Engineer: The site centres on the serine of an Asp-Ser-Leu motif, where acyl carrier proteins typically bear their phosphopantetheine arm. Our target is the acyl carrier protein from Actinocrinis sp.: MNARMLTLAPEQREAALREWLVHRLARYLGRLDIDPLVPLAEYGIDSLVALNLYGDVEEELGLPVDVTVVLDYPTVAALAEHLSQQADDSRAQSGTIAPGGTPPRDGRNSERSRP

The starting design, our first template, is a 91-residue minibinder: EKEKEEEKEIDKLIEELLEFFKILLRFVHYRKNGHFPHGGPPIQRKLRRMPKELRKKLKKLQSNNPEAMEILKKKFKIKEKKMLKKLKKKQ

A model of the two together, with the target as the first chain:
């Protein structure tokens, strides 16, 4: 389920996601020149490519994303940043959604109460 | 006959993709403007389920008939561009 890149520090994870996205999009488009800062619409991306990318993110990286994310983040760089932040949120939330009878191990709640 | 059956399957899948994309764009537009034309749960459920179903069909087509998949990609791109043009003139 989980890709190794999601366990990296945030900046390194963002860079790894950027590279992963570039390689994916290059395959979908048959091009080798995807620039993470160029809006994807300039590469002629249609909703079919967006659908494939969305599905690959969820299936290969294990990130539960809405399909709307591809439309909301129009560059590889913006999308990678969003996905990197989402990975942090998912890891934090999975530790707090346990049933009421099984509290977190250490003083995690106390830790969260300070900045 | 097989060619016609294949073409019908391609065209049917294209229409499903266009319908999904239309729903997606309307949802994003109304979300940004704070207006939903109808209730949230049914359309949000479609937006979760439809892309998974369509992706399954597309993967099957790619595996079974890569040439048909290439035809689909070309046709879809043209039809989607026309649909986007129609939707943009409302803005």
């Amino acid at each position: 389920m989980n890709a190794r890149m999601l366990t990296l520090a945030p900046e390194q994870r963002e860079a790894a996601l950027r590279e992963w996205l570039v390689h994916r999009l290059a395959r979908y488009l048959g091009r080798l020149d995807i620039d993470p800062l160029v809006p994807l619409a300039e590469y002629g991306i249609d909703s079919l490519v967006a659908l494939n990318l969305y599905g690959d993110v969820e299936e290969e990286l294990g990130l539960p994303v809405d399909v709307t994310v591809v439309l909301d983040y129009p560059t590889v760089a913006a999308l990678a940043e969003h996905l990197s932040q989402q990975a942090d949120d998912s890891r934090a939330q999975s530790g707090t959604i346990a049933p009421g009878g099984t509290p977190p191990r250490d003083g995690r709640n106390s830790e969260r109460s300070r900045p | 006959e097989k060619e016609k059956e294949e073409e019908k399957e391609i065209d049917k899948l294209i229409e499903e993709l266009l319908e999904f994309f239309k729903i997606l764009l309307r949802f994003v537009h109304y979300r940004k403007n704070g207006h939903f034309p109808h209730g949230g749960p049914p359309i949000q459920r479609k937006l979760r389920r439809m892309p998974k179903e369509l992706r399954k069909k597309l993967k099957k087509l790619q595996s079974n008939n890569p040439e048909a998949m290439e035809i689909l990609k070309k046709k879809f791109k043209i039809k989607e561009k026309k649909m986007l043009k129609k939707l943009k003139k409302k803005q």

Analyst: All the structures and outcomes we discuss are computed, and none is measured.

Engineer: What does Leu24Tyr do in the binder's first helix?

Analyst: It is predicted to diminish binding sharply. Leucine rests against the target's Val67, Thr68 and Leu71, while the tyrosine variant cannot be placed reliably on the target. The ring is probably too bulky for that spot.

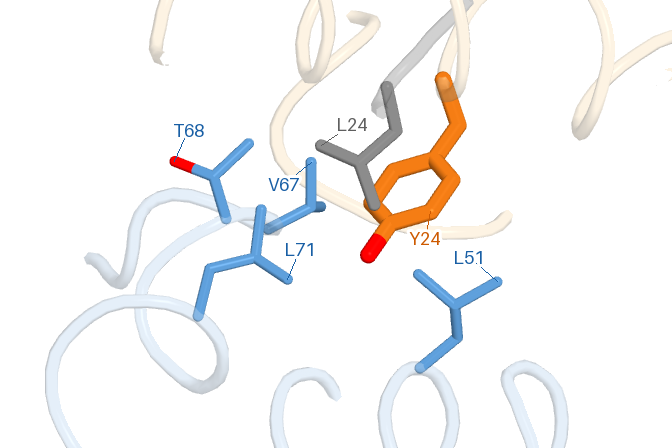
Leu24Tyr is shown with the old side chain gray, the new one orange, and target Leu51, Val67, Thr68 and Leu71 blue. Here and below, any dashes link polar atoms that lie close in one sampled model; the text follows the consensus of the predictions, so the two can differ.

Engineer: And Leu58Ile, in the second helix?

Analyst: Predicted binding is essentially unchanged. Either isomer covers target Leu48, so the template keeps its leucine.

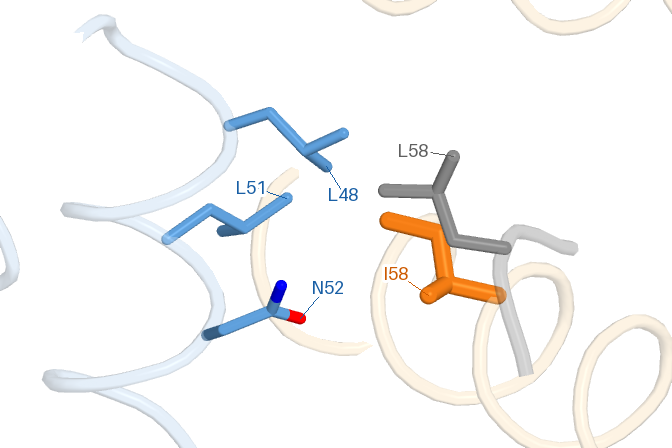
Leu58Ile appears beside target Leu48, Leu51 and Asn52.

Engineer: How does Leu47Tyr fare, in the same helix?

Analyst: This variant is expected to be a weaker binder. Leucine only grazes target Val67, and with tyrosine no dependable arrangement emerges. So slight a contact does not explain the loss.

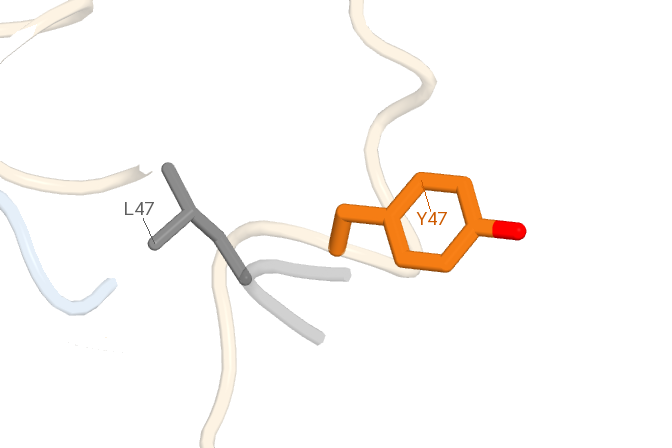
Leu47Tyr is shown with no target residue near enough to draw.

Engineer: What about Lys59Arg, further along?

Analyst: Binding is predicted to stay level. Both positive side chains form a salt bridge with target Glu59, and lysine stays.

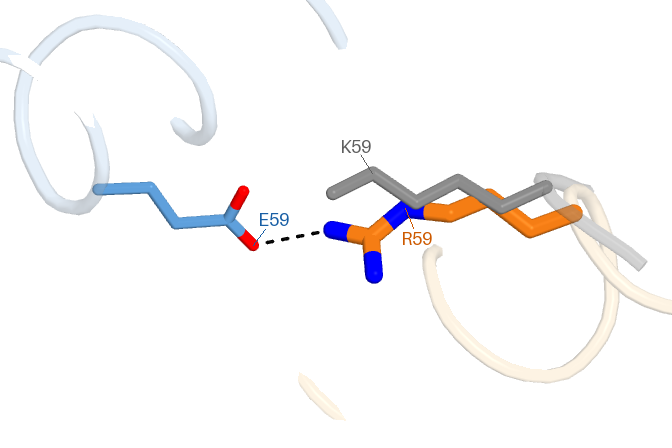
Lys59Arg is shown with target Glu59.

Engineer: And Arg48Tyr, also in the second helix?

Analyst: It is expected to bind about equally well, so it is not adopted. Arginine just brushes target Tyr54, whereas tyrosine meets target Thr68 and makes a backbone-to-backbone hydrogen bond with Val67. The binder shifts, its Met50 gaining contacts while its Leu24 and Val28 lose some, which may even out.

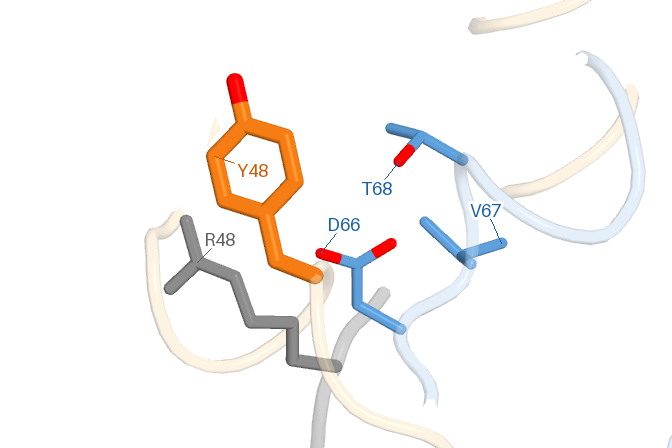
Arg48Tyr appears with target Asp66, Val67 and Thr68, the old binder overlaid on the new pose.

Engineer: What comes of Arg31Gln, in the first helix?

Analyst: The change is predicted to diminish binding. Arginine forms a salt bridge with target Asp72, and with neutral glutamine the binder's placement becomes uncertain. That charge pair likely helps anchor the helix.

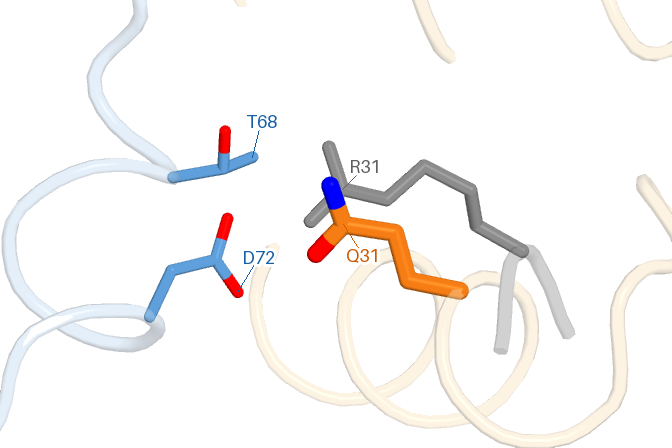
Arg31Gln, overlaid on the earlier pose, appears with target Thr68 and Asp72.

Engineer: How about Leu24Ile?

Analyst: Predicted binding holds steady, and leucine remains. Isoleucine keeps target Val67 and Leu71 but loses Thr68. The position seems to tolerate another aliphatic side chain of the same size.

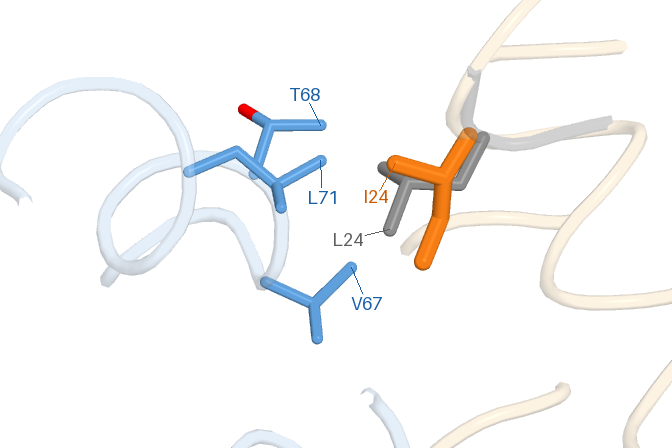
Leu24Ile appears with target Val67, Thr68 and Leu71, the old binder overlaid on the new pose.

Engineer: What does Phe76Asn do in the third helix?

Analyst: It is predicted to boost binding, and this variant becomes the template. Phenylalanine lies across target Asp46, Ser47 and Leu48, while asparagine hydrogen-bonds to Ser47. A small polar group plausibly suits this polar end of the site better. Elsewhere, binder Phe20, Phe21 and Leu54 gain packing, though binder Lys77 loses a hydrogen bond.

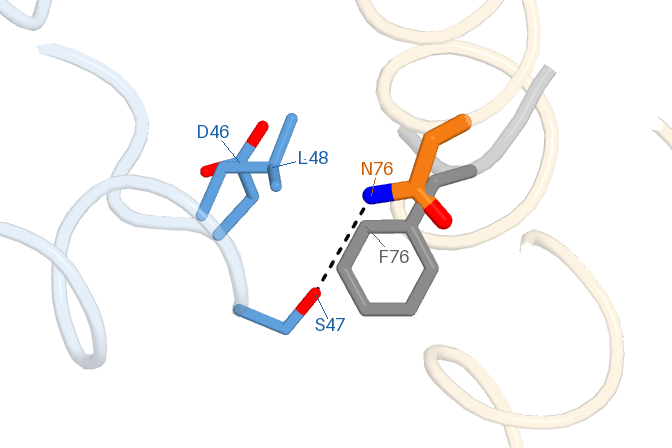
Phe76Asn is shown with target Asp46, Ser47 and Leu48.

Engineer: And Leu47Ala/Arg55Val, both in the second helix?

Analyst: That is expected to be a much weaker binder. Valine still touches target Leu51 and Gly55, but gives up arginine's salt bridges to Asp56 and Glu59 and its hydrogen bond to the Leu51 backbone. Alanine loses the light touch on target Val67, and the binder shifts. The missing salt bridges are a likely cause, but the two changes cannot be separated.

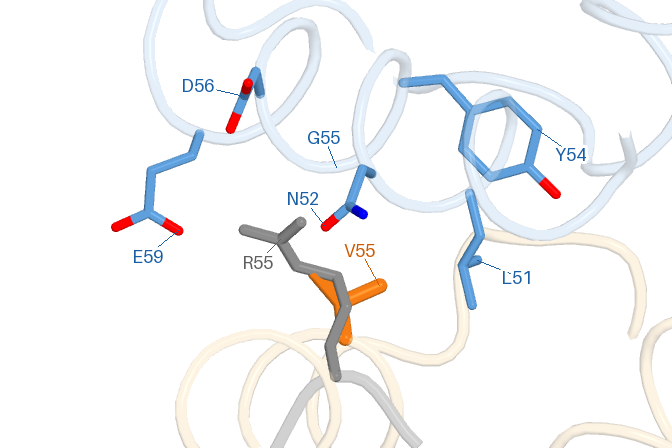
Arg55Val appears with target residues including Leu51, Gly55, Asp56 and Glu59.

Engineer: What about Val28Trp, in the first helix?

Analyst: No real difference in binding is predicted, so the template stands. Both residues touch target Leu71, and tryptophan trades packing against Thr68 for a hydrogen bond to Asp72. There appears to be room for a ring here.

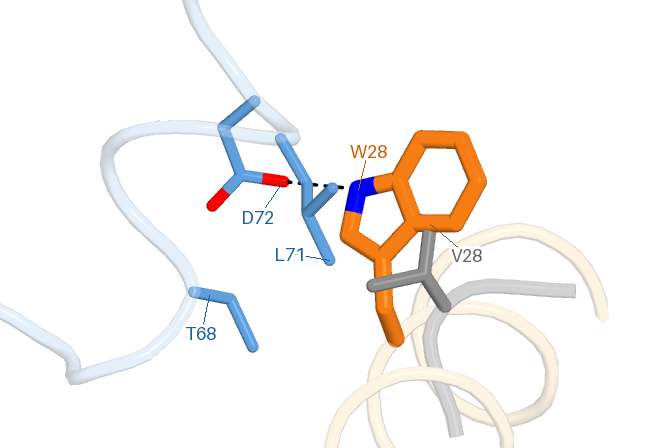
Val28Trp is shown with target Thr68, Leu71 and Asp72.

Engineer: How does Lys59Arg do on this template?

Analyst: Again it is neutral for predicted binding and is left out. The salt bridge to target Glu59 persists with either residue.

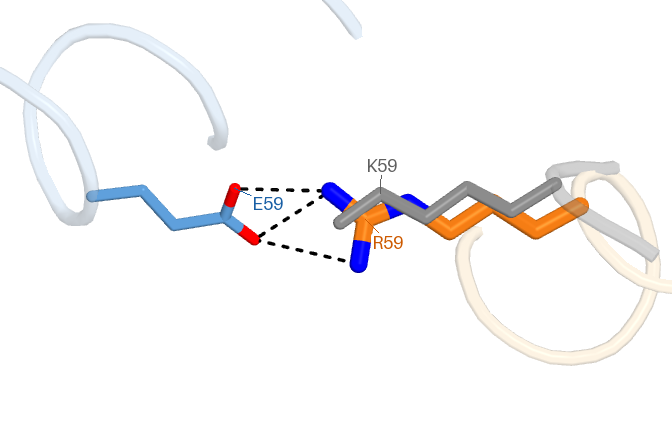
Lys59Arg appears beside target Glu59.

Engineer: And Pro51Thr, in the second helix?

Analyst: It is expected to be a comparable binder, so proline stays. Proline touches target Tyr54 and Val67, while threonine touches Tyr54 and Leu51. Binder Leu25 and Arg31 also gain contacts, without evident benefit.

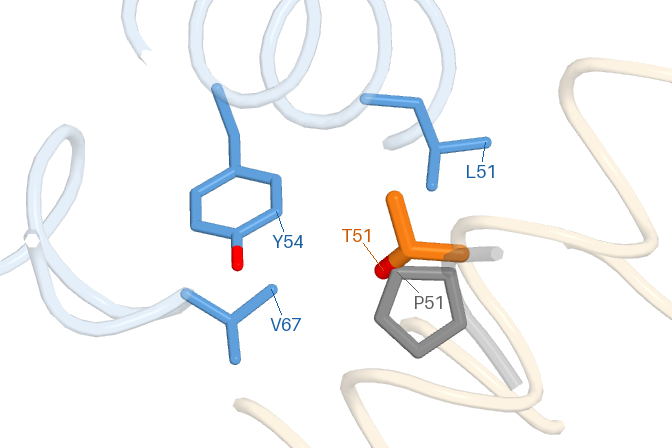
Pro51Thr is shown with target Leu51, Tyr54 and Val67.

Engineer: What happens with Glu80His, in the third helix?

Analyst: This variant is expected to be a stronger binder and takes over as the template. Glutamate puts a negative charge beside target Asp46. Histidine lies against Asp46 and Ser47, keeping the hydrogen bond to that serine's backbone while losing the one to its side chain. Relief of repulsion probably contributes, although contacts elsewhere rearrange too.

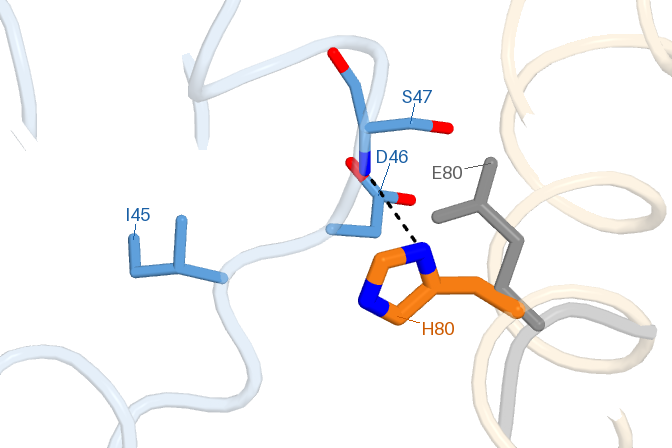
Glu80His appears with target Ile45, Asp46 and Ser47.

Engineer: And Leu54Ile/His80Asn?

Analyst: Together they are predicted to diminish binding. In the second helix, isoleucine touches target Leu51 as leucine does. Asparagine gains a hydrogen bond to target Ser47 but loses histidine's packing against it. Lacking a negative charge may not be enough at binder position 80, though the isoleucine could equally be responsible.

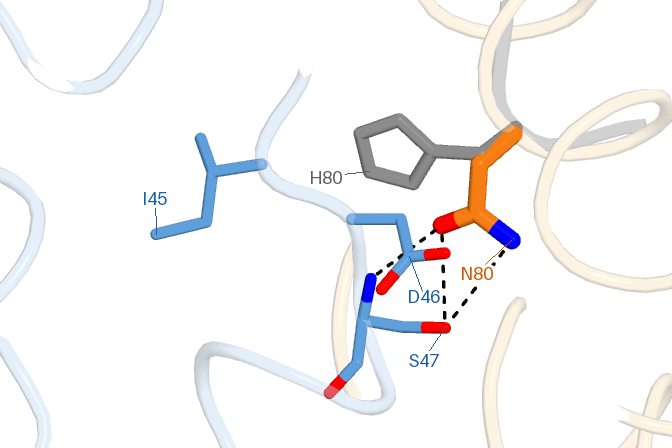
His80Asn is shown with target Ile45, Asp46 and Ser47.

Engineer: What about Phe20Trp/Val28Lys, in the first helix?

Analyst: The pair is predicted to boost binding, and both enter the template. Tryptophan covers target Ala50 and Leu51, where phenylalanine covers Leu51 and Val67. Lysine keeps valine's contact with target Leu71, drops Thr68 and adds a salt bridge to Asp72. A broader nonpolar surface and a matched charge could each help, but neither change is isolated.

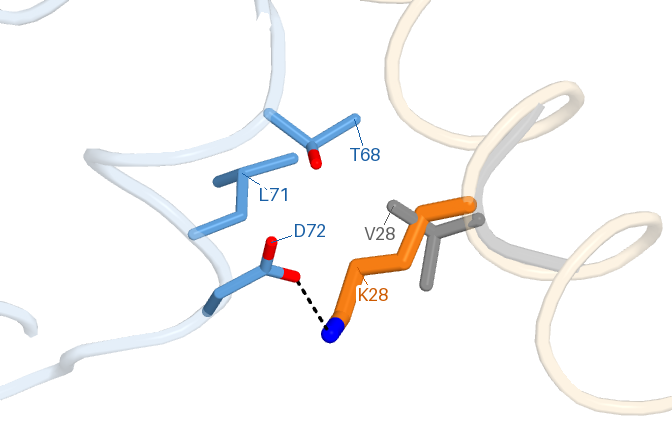
Val28Lys appears with target Thr68, Leu71 and Asp72.

Engineer: How does Leu24Phe fare?

Analyst: A far weaker binder is expected. Of leucine's contacts with target Val67, Thr68 and Leu71, phenylalanine retains only Leu71, and binder Phe21, Phe27 and Arg31 lose contacts too. Taken with tyrosine and isoleucine, this suggests a snug space that excludes aromatic rings.

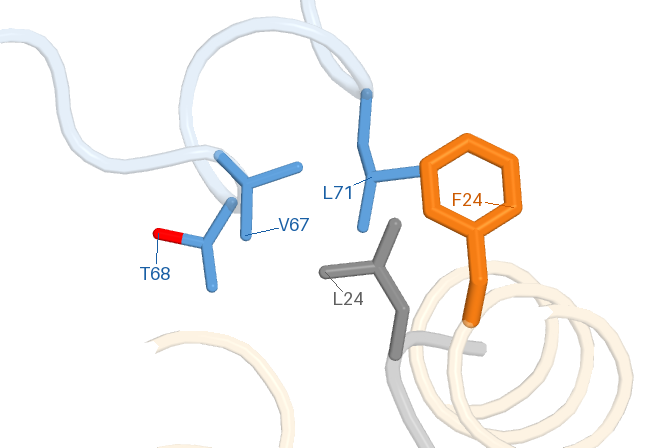
Leu24Phe is shown with target Val67, Thr68 and Leu71.

Engineer: And Arg48Lys?

Analyst: Predicted binding hardly moves, and arginine is retained. Both lean on target Val67, presumably through their hydrocarbon stems.

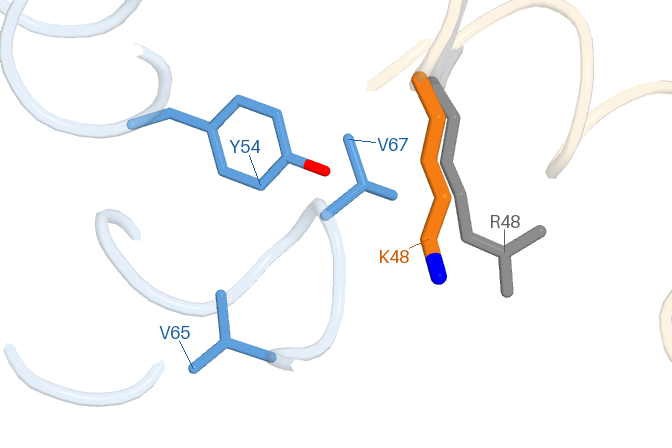
Arg48Lys appears with target Tyr54, Val65 and Val67.

Engineer: What does Lys28Tyr do?

Analyst: It is expected to bind much like the template, which keeps lysine. Tyrosine lies against target Thr68, Leu71 and Asp72 without the salt bridge. Either that bridge matters little or the added packing makes up for it.

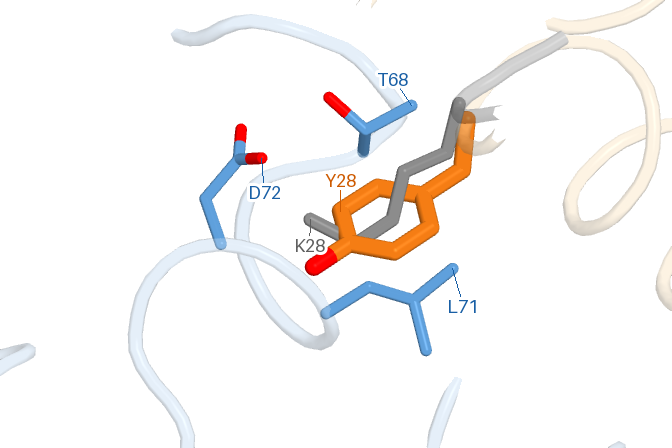
Lys28Tyr is shown with target Thr68, Leu71 and Asp72.

Engineer: How about Pro51Val?

Analyst: It is predicted to boost binding and joins the template. Valine touches target Leu51 and Tyr54, as proline does by now, so its own contacts do not explain the gain. Nearby, binder Gln44 gains a hydrogen bond to the backbone of target Val67, and binder Arg48 gains one to target Tyr54. Nonpolar valine may seat the helix better. Threonine's neutral result, albeit on an earlier template, suggests that merely removing proline is insufficient.

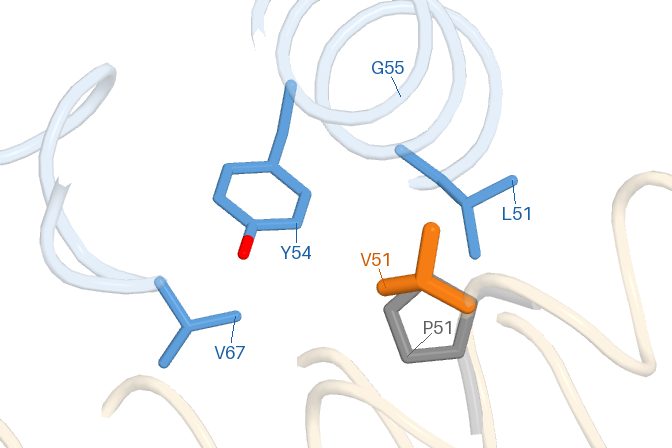
Pro51Val appears with target Leu51, Tyr54, Gly55 and Val67.

Engineer: Which design comes out best overall?

Analyst: The one carrying Phe20Trp/Val28Lys/Pro51Val/Phe76Asn/Glu80His. Its interface is modelled confidently, and it is expected to be a much stronger binder than the starting design: EKEKEEEKEIDKLIEELLEWFKILLRFKHYRKNGHFPHGGPPIQRKLRRMVKELRKKLKKLQSNNPEAMEILKKKNKIKHKKMLKKLKKKQ

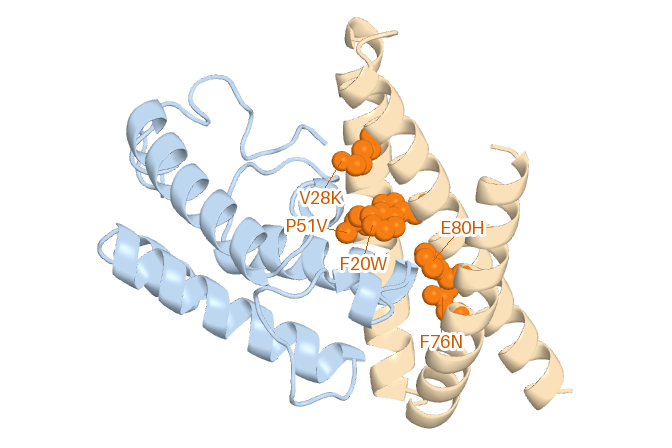
The final complex shows the target pale blue, the binder pale orange, and side chains that differ from the start as orange spheres.

Engineer: So what does this target want from a binder?

Analyst: The predictions favor a nonpolar centre over target Leu48, Ala50, Leu51, Tyr54, Val67 and Leu71. The binder supplies it through Leu17, Trp20, Phe21, Leu24 and Phe27 in the first helix, and Val51, Leu54 and Leu58 in the second. Isoleucine serves about as well at 24 and 58.

Around that centre, they favor positive side chains facing the target's acids: binder Arg31 for Asp66 and Asp72, binder Arg55 for Asp56 and Glu59, and lysine or arginine at binder position 59 for Glu59. Beside target Asp46 and Ser47, they prefer the binder's hydrogen-bonding Asn76 and His80. Binder positions 28 and 48 accept varied side chains.

In the binder, they argue against aromatic rings at 24, tyrosine at 47, glutamine at 31 and glutamate at 80. Removing Arg55 also looks risky, though that evidence comes only from a paired change.